Interviewer: The target is a LysR-family transcriptional regulator from Enterobacterales.

Target sequence: MSKDKAITLESLRVMDAIDRRGSFAAAADELNRVPSALSYTMQKLEEDLDVVLFDRSGHRTKFTNVGRMLLERGRILLEAADKLTSDAEALARGLGATYYDCV

Starting minibinder: MSELEKEVKEIVEKAKKELPSREFKFILGSLDNGYDNLLRYLENADKELLEKYKKEYEEMKKFYEGKGRKELAEFTEMIIKLYEKRINQ

The two are predicted to dock like this:
């Protein structure tokens, strides 16, 4: 249970989609998930971190200051993860093709 | 009105009556579009996607049970049963 407070790439991708799309429902459509699953994912993240990431006092979804910071730094992590994935794929393709194709 | 449309309406109206707005959003994803969101996913998904969505609701139910949120778990279970019906048709 000590690792329940870990931020996941999934949670960061949900935050990113909510910001870009402007609502939980639109983000859910982009991610091919039900809107309540995104709400649940964010609620779990808030509990795991013991913070409030969304200002729910109005009818519109807004990030708190902590939520904005996590989103902005989280995007850097997402970019690094995407690059790691693409680098791994390129290396695997190069290893699978290099010796015999060069001859 | 189809049987599915009737059942979705009953769940949405009960949730609107019994849950505060914040918790309504947790279960249905939107104050304004909860009926349409739930119905659209039930009507338009193929079997593989219905199974995926059902799993998401099952995880949500366990989360709410673990937090002692009995009413939220009950509404989530009602939605799970609709997905089971759709999958088995």
């Amino acid at each position: 249970m000590s690792k329940d407070k870990a931020i996941t790439l999934e949670s960061l991708r949900v935050m990113d989609a909510i910001d870009r799309r402007g609502s939980f429902a639109a983000a859910a459509d982009e991610l091919n998930r039900v809107p309540s699953a995104l709400s649940y994912t964010m609620q779990k993240l808030e509990e795991d971190l013991d913070v409030v990431l969304f200002d729910r006092s109005g009818h519109r979804t807004k990030f708190t200051n902590v939520g904005r910071m996590l989103l902005e730094r989280g995007r850097i992590l997402l970019e690094a993860a995407d690059k790691l994935t693409s680098d791994a794929e390129a290396l695997a393709r190069g290893l699978g093709a290099t010796y015999y194709d060069c001859v | 009105m189809s049987e599915l449309e009737k059942e979705v309406k009953e769940i949405v109206e009960k949730a609107k009556k019994e849950l505060p707005s914040r918790e309504f959003k947790f279960i249905l994803g939107s104050l304004d579009n909860g009926y349409d969101n739930l119905l659209r996913y039930l009507e338009n998904a193929d079997k593989e996607l219905l199974e995926k969505y059902k799993k998401e609701y099952e995880e949500m139910k366990k989360f709410y049970e673990g937090k002692g949120r009995k009413e939220l778990a009950e509404f989530t279970e009602m939605i799970i049963k609709l997905y089971e019906k759709r999958i088995n048709q």

Designer: Every structure and every shift in binding here is computed rather than measured.

Interviewer: Does Y41K, in the binder's helix 3, enhance binding?

Designer: Yes, predicted binding improves greatly, and this becomes the baseline. The tyrosine hydrogen-bonds to target D29 and rests against V34 and P35. Lysine instead forms a salt bridge with D29 and hydrogen-bonds to the target backbone at A28 and R33. Binder K25 also gains bonds to the backbone of target R56 and G58. Either adding the charge or removing the ring could be responsible.

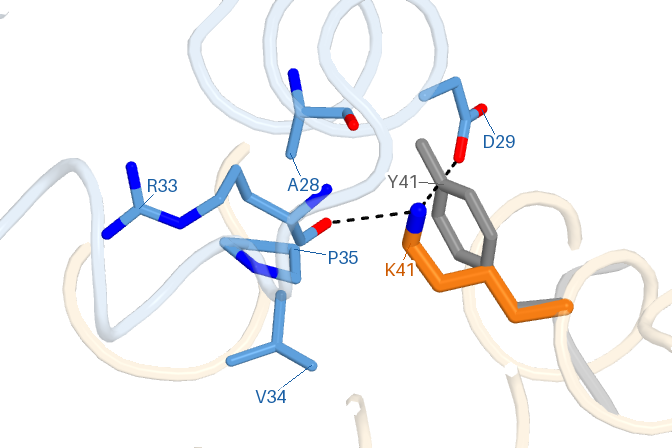
Y41K near target A28, D29, R33, V34 and P35, with the old side chain gray, the new one orange and the target blue. Here and below, any dashes link polar atoms that lie close in one sampled model; the text follows the consensus of the predictions, so the two can differ.

Interviewer: True or false: N37Y, also in helix 3, binds about as well as the baseline?

Designer: False; it is predicted to bind far worse. The asparagine lies against target A25 and D29, while the tyrosine variant has no reliable docked position. The larger ring may be hard to accommodate in this version of the binder.

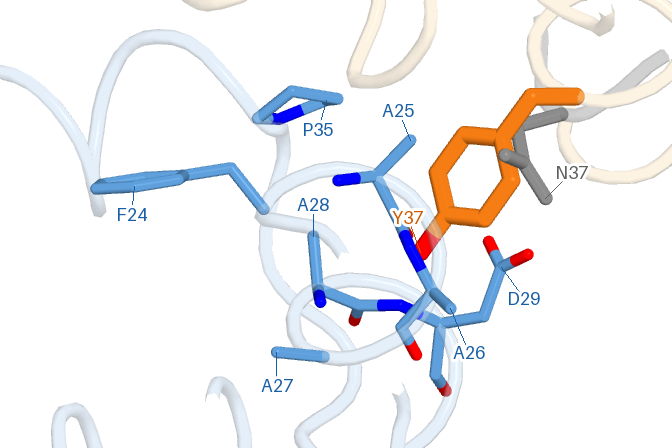
N37Y beside target A25, A26 and D29.

Interviewer: Does K25L+F26Y+D32G+F63I undermine what the baseline does well?

Designer: Yes, severely, in the prediction. In binder helix 2, L25 lacks the amine that bonds to the backbone of target R56 and G58. In the following loop, G32 gives up a hydrogen bond to target H59. Binder Y26 stays against target S39 and Q43, and I63 in helix 4 still meets target Y40. The lost polar contacts are plausible causes, but no change is isolated.

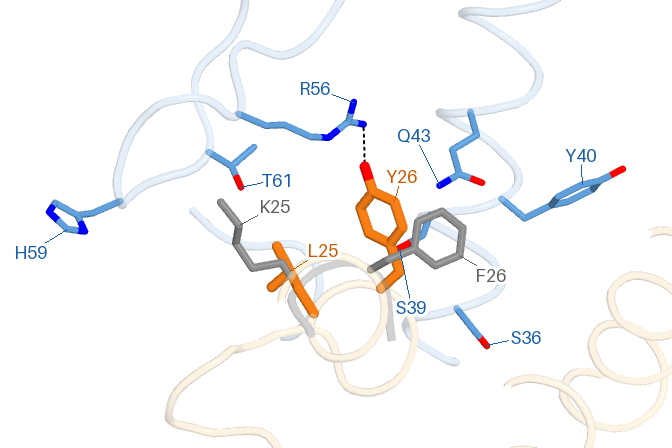
F26Y and K25L with target S39, Q43, R56 and H59.

Interviewer: Would K67Y, in helix 4, be a gain or a loss?

Designer: A predicted loss. Neither side chain holds a steady contact with the target here. Binder D32 and N37 lose packing against target H59 and D29 respectively, but the contacts don't explain why.

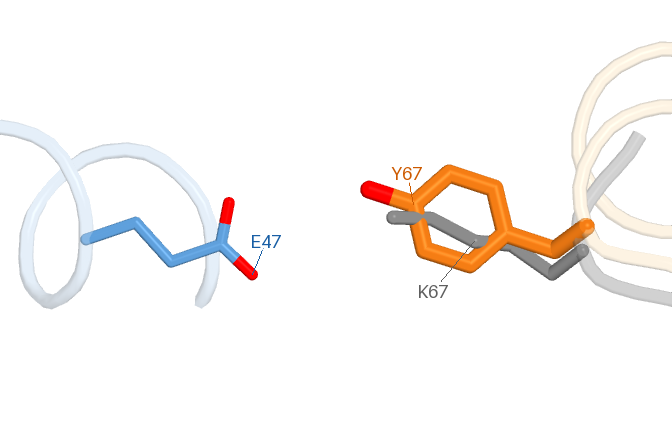
K67Y near target E47.

Interviewer: Does L31H, in the loop between helices 2 and 3, strengthen binding?

Designer: No, modelled binding falls sharply. Leucine leans on target H59, and with the more polar histidine no dependable complex emerges. That leaves no new contacts from which to read a cause.

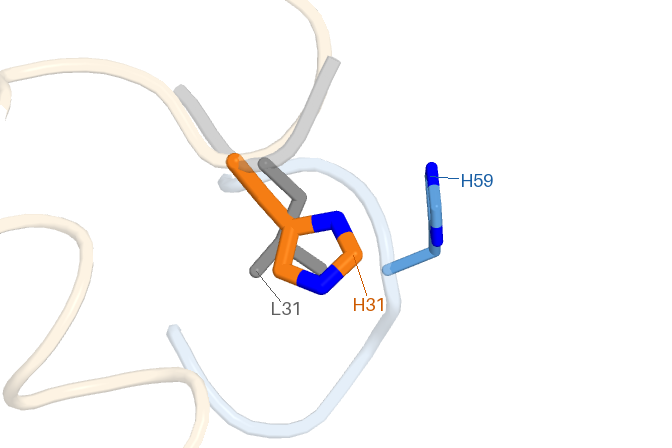
L31H beside target H59.

Interviewer: Suppose I claim that R22F+F26Y+I27L+D32R and the baseline bind about equally. True or false?

Designer: False; the variant is expected to bind far worse. In binder helix 2, F22 loses the arginine's contact with target R56, Y26 adds a hydrogen bond to target Q43, and position 27 still only grazes the surface. Loop residue R32 drops the aspartate's bond to target H59, and binder K25 lets go of the target backbone. The blame can't be divided among the changes.

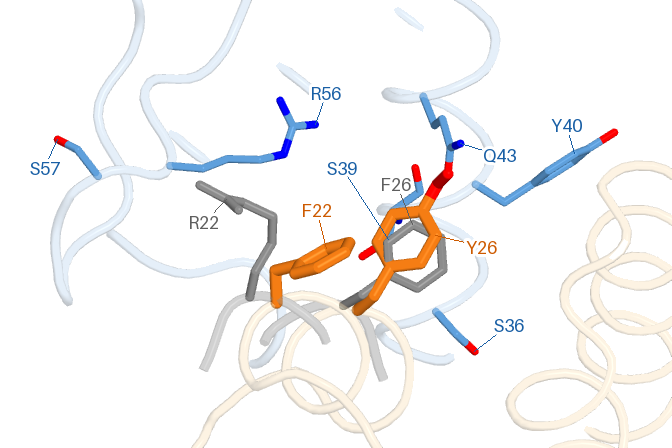
F26Y and R22F with target S39, Y40, Q43 and R56.

Interviewer: Does F26D+L31H+N37Y+F63V undercut the baseline's strengths?

Designer: No, it builds on them, with better predicted binding, and becomes the baseline. Binder D26 trades aromatic packing on target S39, Y40 and Q43 for a hydrogen bond to Q43. Binder H31 lies against target H59, Y37 covers target A25, A26 and D29, and V63 retains the contact with target Y40. L31H and N37Y each fare very badly alone, so their effects depend on context. Perhaps smaller residues at 26 and 63 let the binder settle differently.

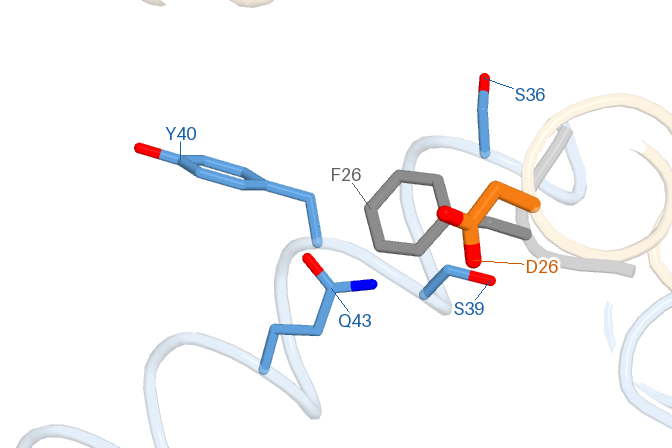
F26D with target S36, S39, Y40 and Q43.

Interviewer: Would E56L, in helix 4, help or hurt binding?

Designer: It is predicted to hurt greatly. The glutamate forms a salt bridge with target R33, accepts a hydrogen bond from the backbone of V34, and packs against both. Leucine can offer only the packing, and the variant finds no convincing placement.

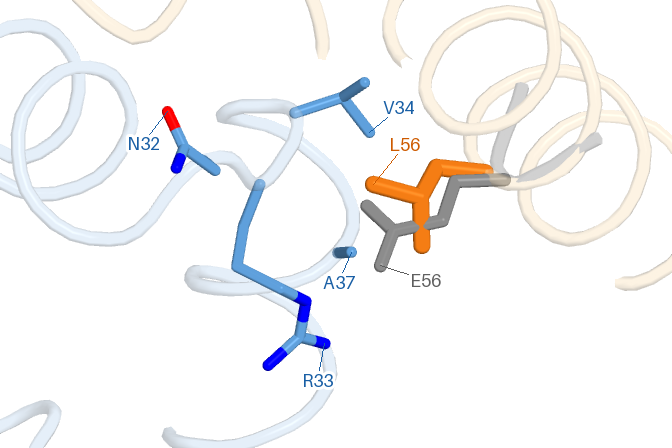
E56L near target R33, V34 and A37.

Interviewer: Does the loop change N33G enhance binding?

Designer: No, it reduces predicted binding. Neither residue steadily touches the target at this stage. Elsewhere, binder K25 loses packing on target H59, and binder K41 swaps its bond to the backbone of target R33 for a salt bridge with D29. Glycine may loosen the loop, though the contacts don't establish that.

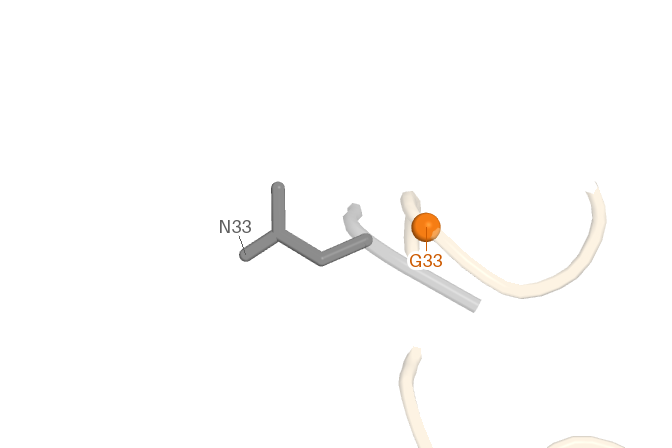
N33G, with no target residue close enough to be drawn.

Interviewer: R40N, in helix 3, leaves binding about where it is. True or false?

Designer: False; computed binding is worse. The arginine makes a salt bridge with target D29, whereas the shorter, neutral asparagine makes no lasting contact. Binder K41 picks up a salt bridge to that aspartate, but apparently can't compensate.

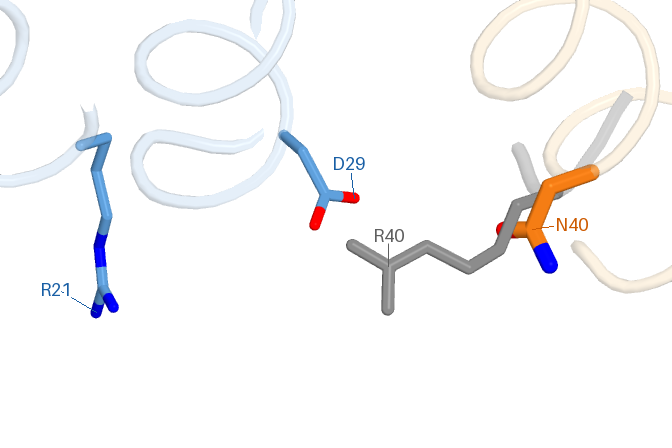
R40N with target R21 and D29.

Interviewer: Does R22M, in helix 2, undermine the baseline?

Designer: Yes, it weakens predicted binding. The arginine packs against target R56 despite their shared positive charge, and methionine removes the contact along with the repulsion. Binder K25 also loses its bond to target G58 and its packing on H59. The arginine's contact may be worth more than its charge costs.

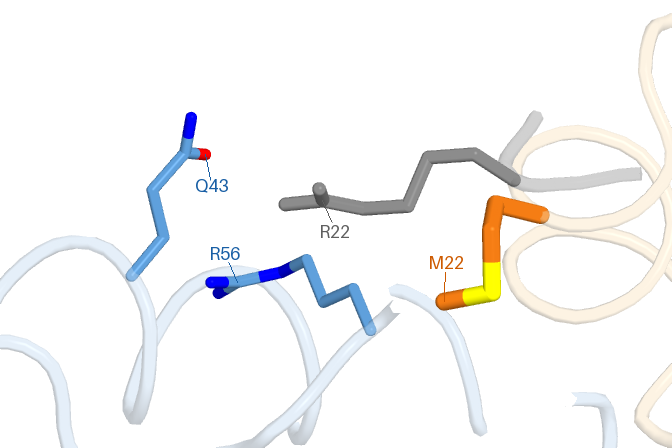
R22M near target Q43 and R56.

Interviewer: Is K25R+H31D+Y53F+V63Q a gain or a loss?

Designer: A large predicted loss. Binder R25 keeps the bonds to the backbone of target R56 and G58 but loses H59, and binder D31 leaves H59 for target S23 and T61. In helix 4, F53 lacks the hydroxyl that bonds to target N32, while Q63 adds a bond to target Y40. Binder G29 also loses its backbone bond to target F24. A disturbed loop may outweigh the additions, though no single change can be blamed.

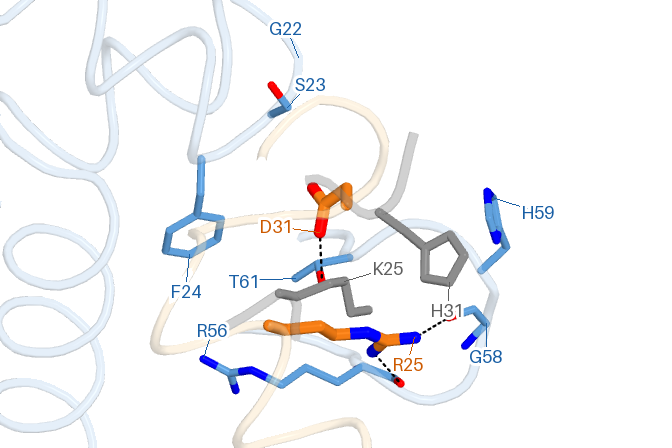
K25R and H31D with target S23, R56, G58, H59 and T61.

Interviewer: Does Y37D improve binding?

Designer: No, binding is expected to drop. The tyrosine spans target A25, A26 and D29, while aspartate reaches only A25. It also brings a negative charge near target D29. In this baseline, the patch seems to suit a broad, neutral ring.

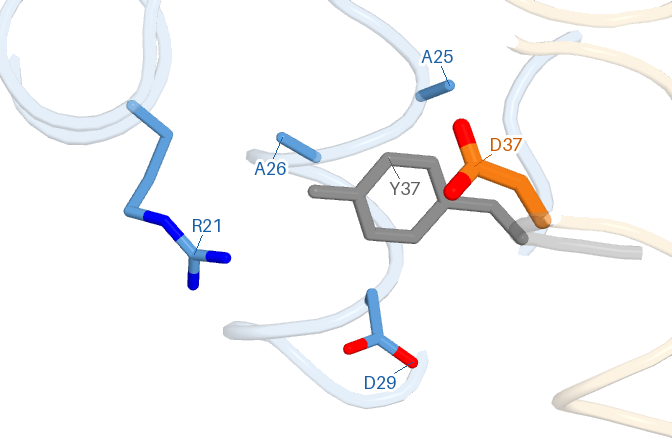
Y37D beside target R21, A25, A26 and D29.

Interviewer: True or false: K41A and the baseline bind about equally?

Designer: False; it is predicted to bind better, and becomes the baseline. Alanine gives up the lysine's contacts with target D29 and R33 and makes no steady ones itself. Yet hydrogen bonds appear from binder K25 to target T61, from the D26 backbone to target S39, and from D32 to target H59. With lysine beating tyrosine earlier and alanine now beating lysine, I infer that less bulk here lets the rest of the interface seat better.

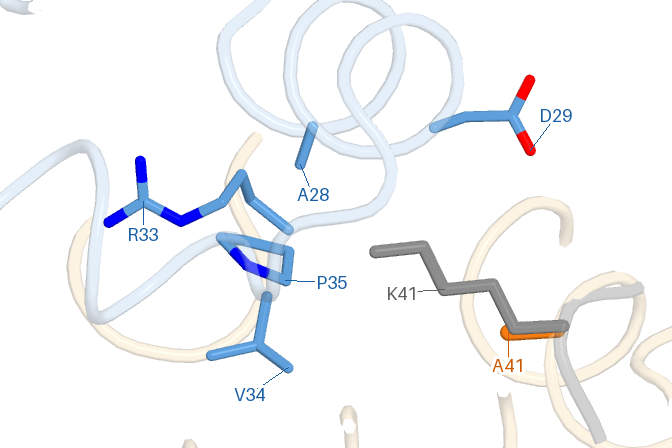
K41A with target A28, D29, R33, V34 and P35.

Interviewer: Does E56H erode what the baseline does well?

Designer: Yes, predicted binding suffers badly, and no trustworthy bound arrangement is found. Histidine is polar, but lacks the negative charge that pairs glutamate with target R33. Together with the leucine result, this suggests the site needs a carboxylate that can engage both that arginine and the backbone of target V34.

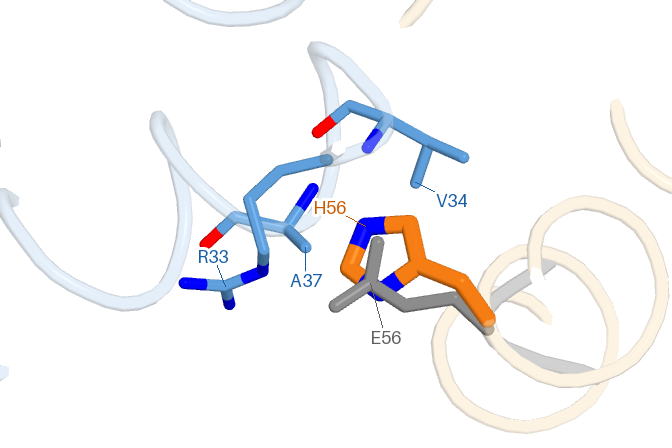
E56H near target R33, V34 and A37.

Interviewer: Would Y53M, in helix 4, be a gain or a loss?

Designer: Neither; predicted binding is about the same, and the baseline keeps its tyrosine. The ring lies across target N32, R33 and V34, whereas methionine touches only V34. Hydrophobic contact with that valine may be most of what this position supplies.

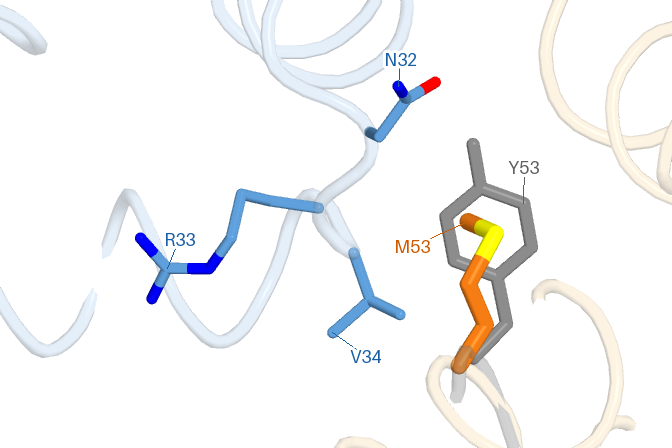
Y53M with target N32, R33 and V34.

Interviewer: Does K52L, next door, enhance binding?

Designer: No, modelled binding is much weaker. The lysine donates a hydrogen bond to the backbone of target N32, which leucine's side chain cannot do. Farther away, binder D32 loses a salt bridge with target R60, and binder N33 a bond to target S23. The lysine may help position the whole binder.

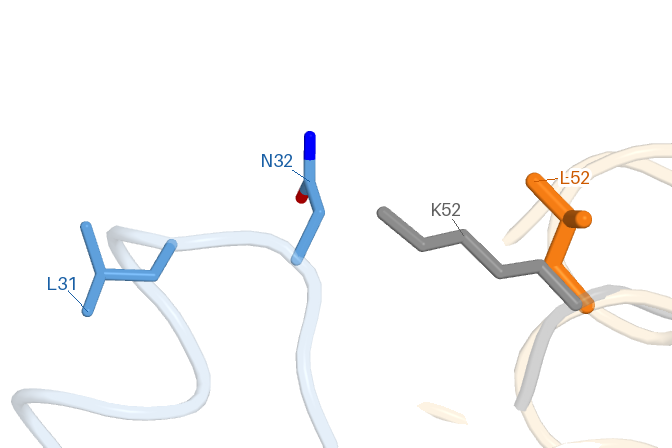
K52L beside target L31 and N32.

Interviewer: The loop variant G29A binds about as well as the baseline. True or false?

Designer: False; its predicted binding is far worse. The glycine's backbone hydrogen-bonds directly to the backbone of target F24 and A25. Alanine loses those bonds and touches target P35 instead. Binder R22 also parts from target R56, and K25 from the backbone of target R56 and G58. Even a methyl group probably prevents the loop's close approach or alters its shape.

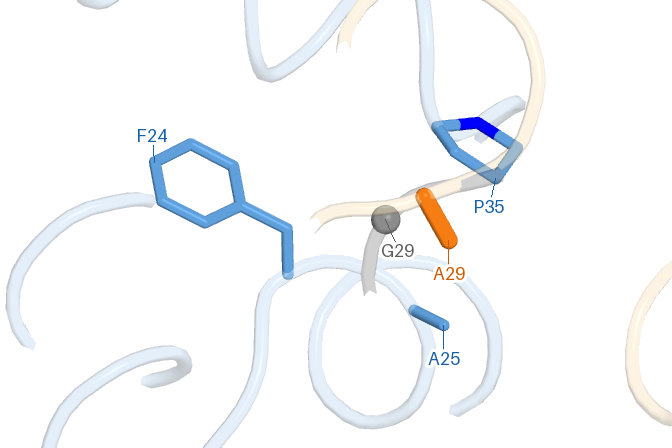
G29A with target F24, A25 and P35.

Interviewer: Which design comes out best overall?

Designer: The one carrying F26D+L31H+N37Y+Y41A+F63V relative to the start. It is predicted to bind far better than the starting design, with a confidently modelled interface.

Its sequence: MSELEKEVKEIVEKAKKELPSREFKDILGSHDNGYDYLLRALENADKELLEKYKKEYEEMKKVYEGKGRKELAEFTEMIIKLYEKRINQ

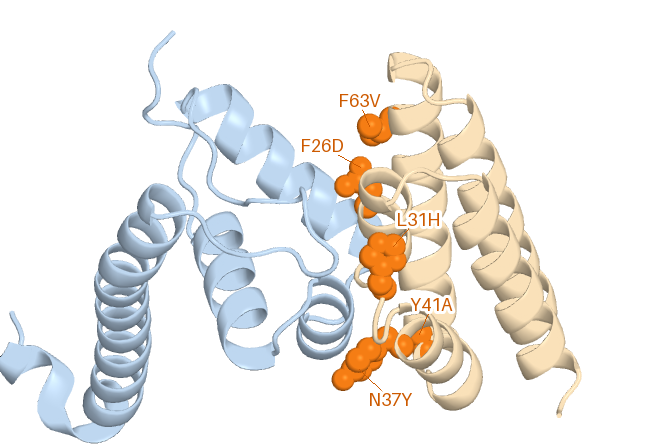
The whole final complex, with the target pale blue, the binder pale orange and the side chains that differ from the start as orange spheres.

Interviewer: What does this target want from a binder?

Designer: The predictions favor hydrogen bonds to its exposed backbone. The clearest cases are glycine at binder position 29 against target F24 and A25, lysine at 52 reaching target N32, and glutamate at 56 bonding to target V34 while pairing with R33. Binder K25, reaching target R56 and G58, fits the pattern, although it is never changed alone.

They also favor arginines at binder 22 and 40, facing target R56 and D29 respectively, and a small residue at 41. Binder D26, H31, Y37 and V63 are favored as a set. Position 53 accepts tyrosine or methionine against target V34, while binder Y57 and M60 add untested packing on target V34 and Y40.

The predictions argue against enlarging binder G29, placing glycine at 33, or replacing the charged anchors at 52 and 56 with hydrophobic side chains. They also warn against introducing binder H31 or Y37 alone, since each appears to need other changes around it.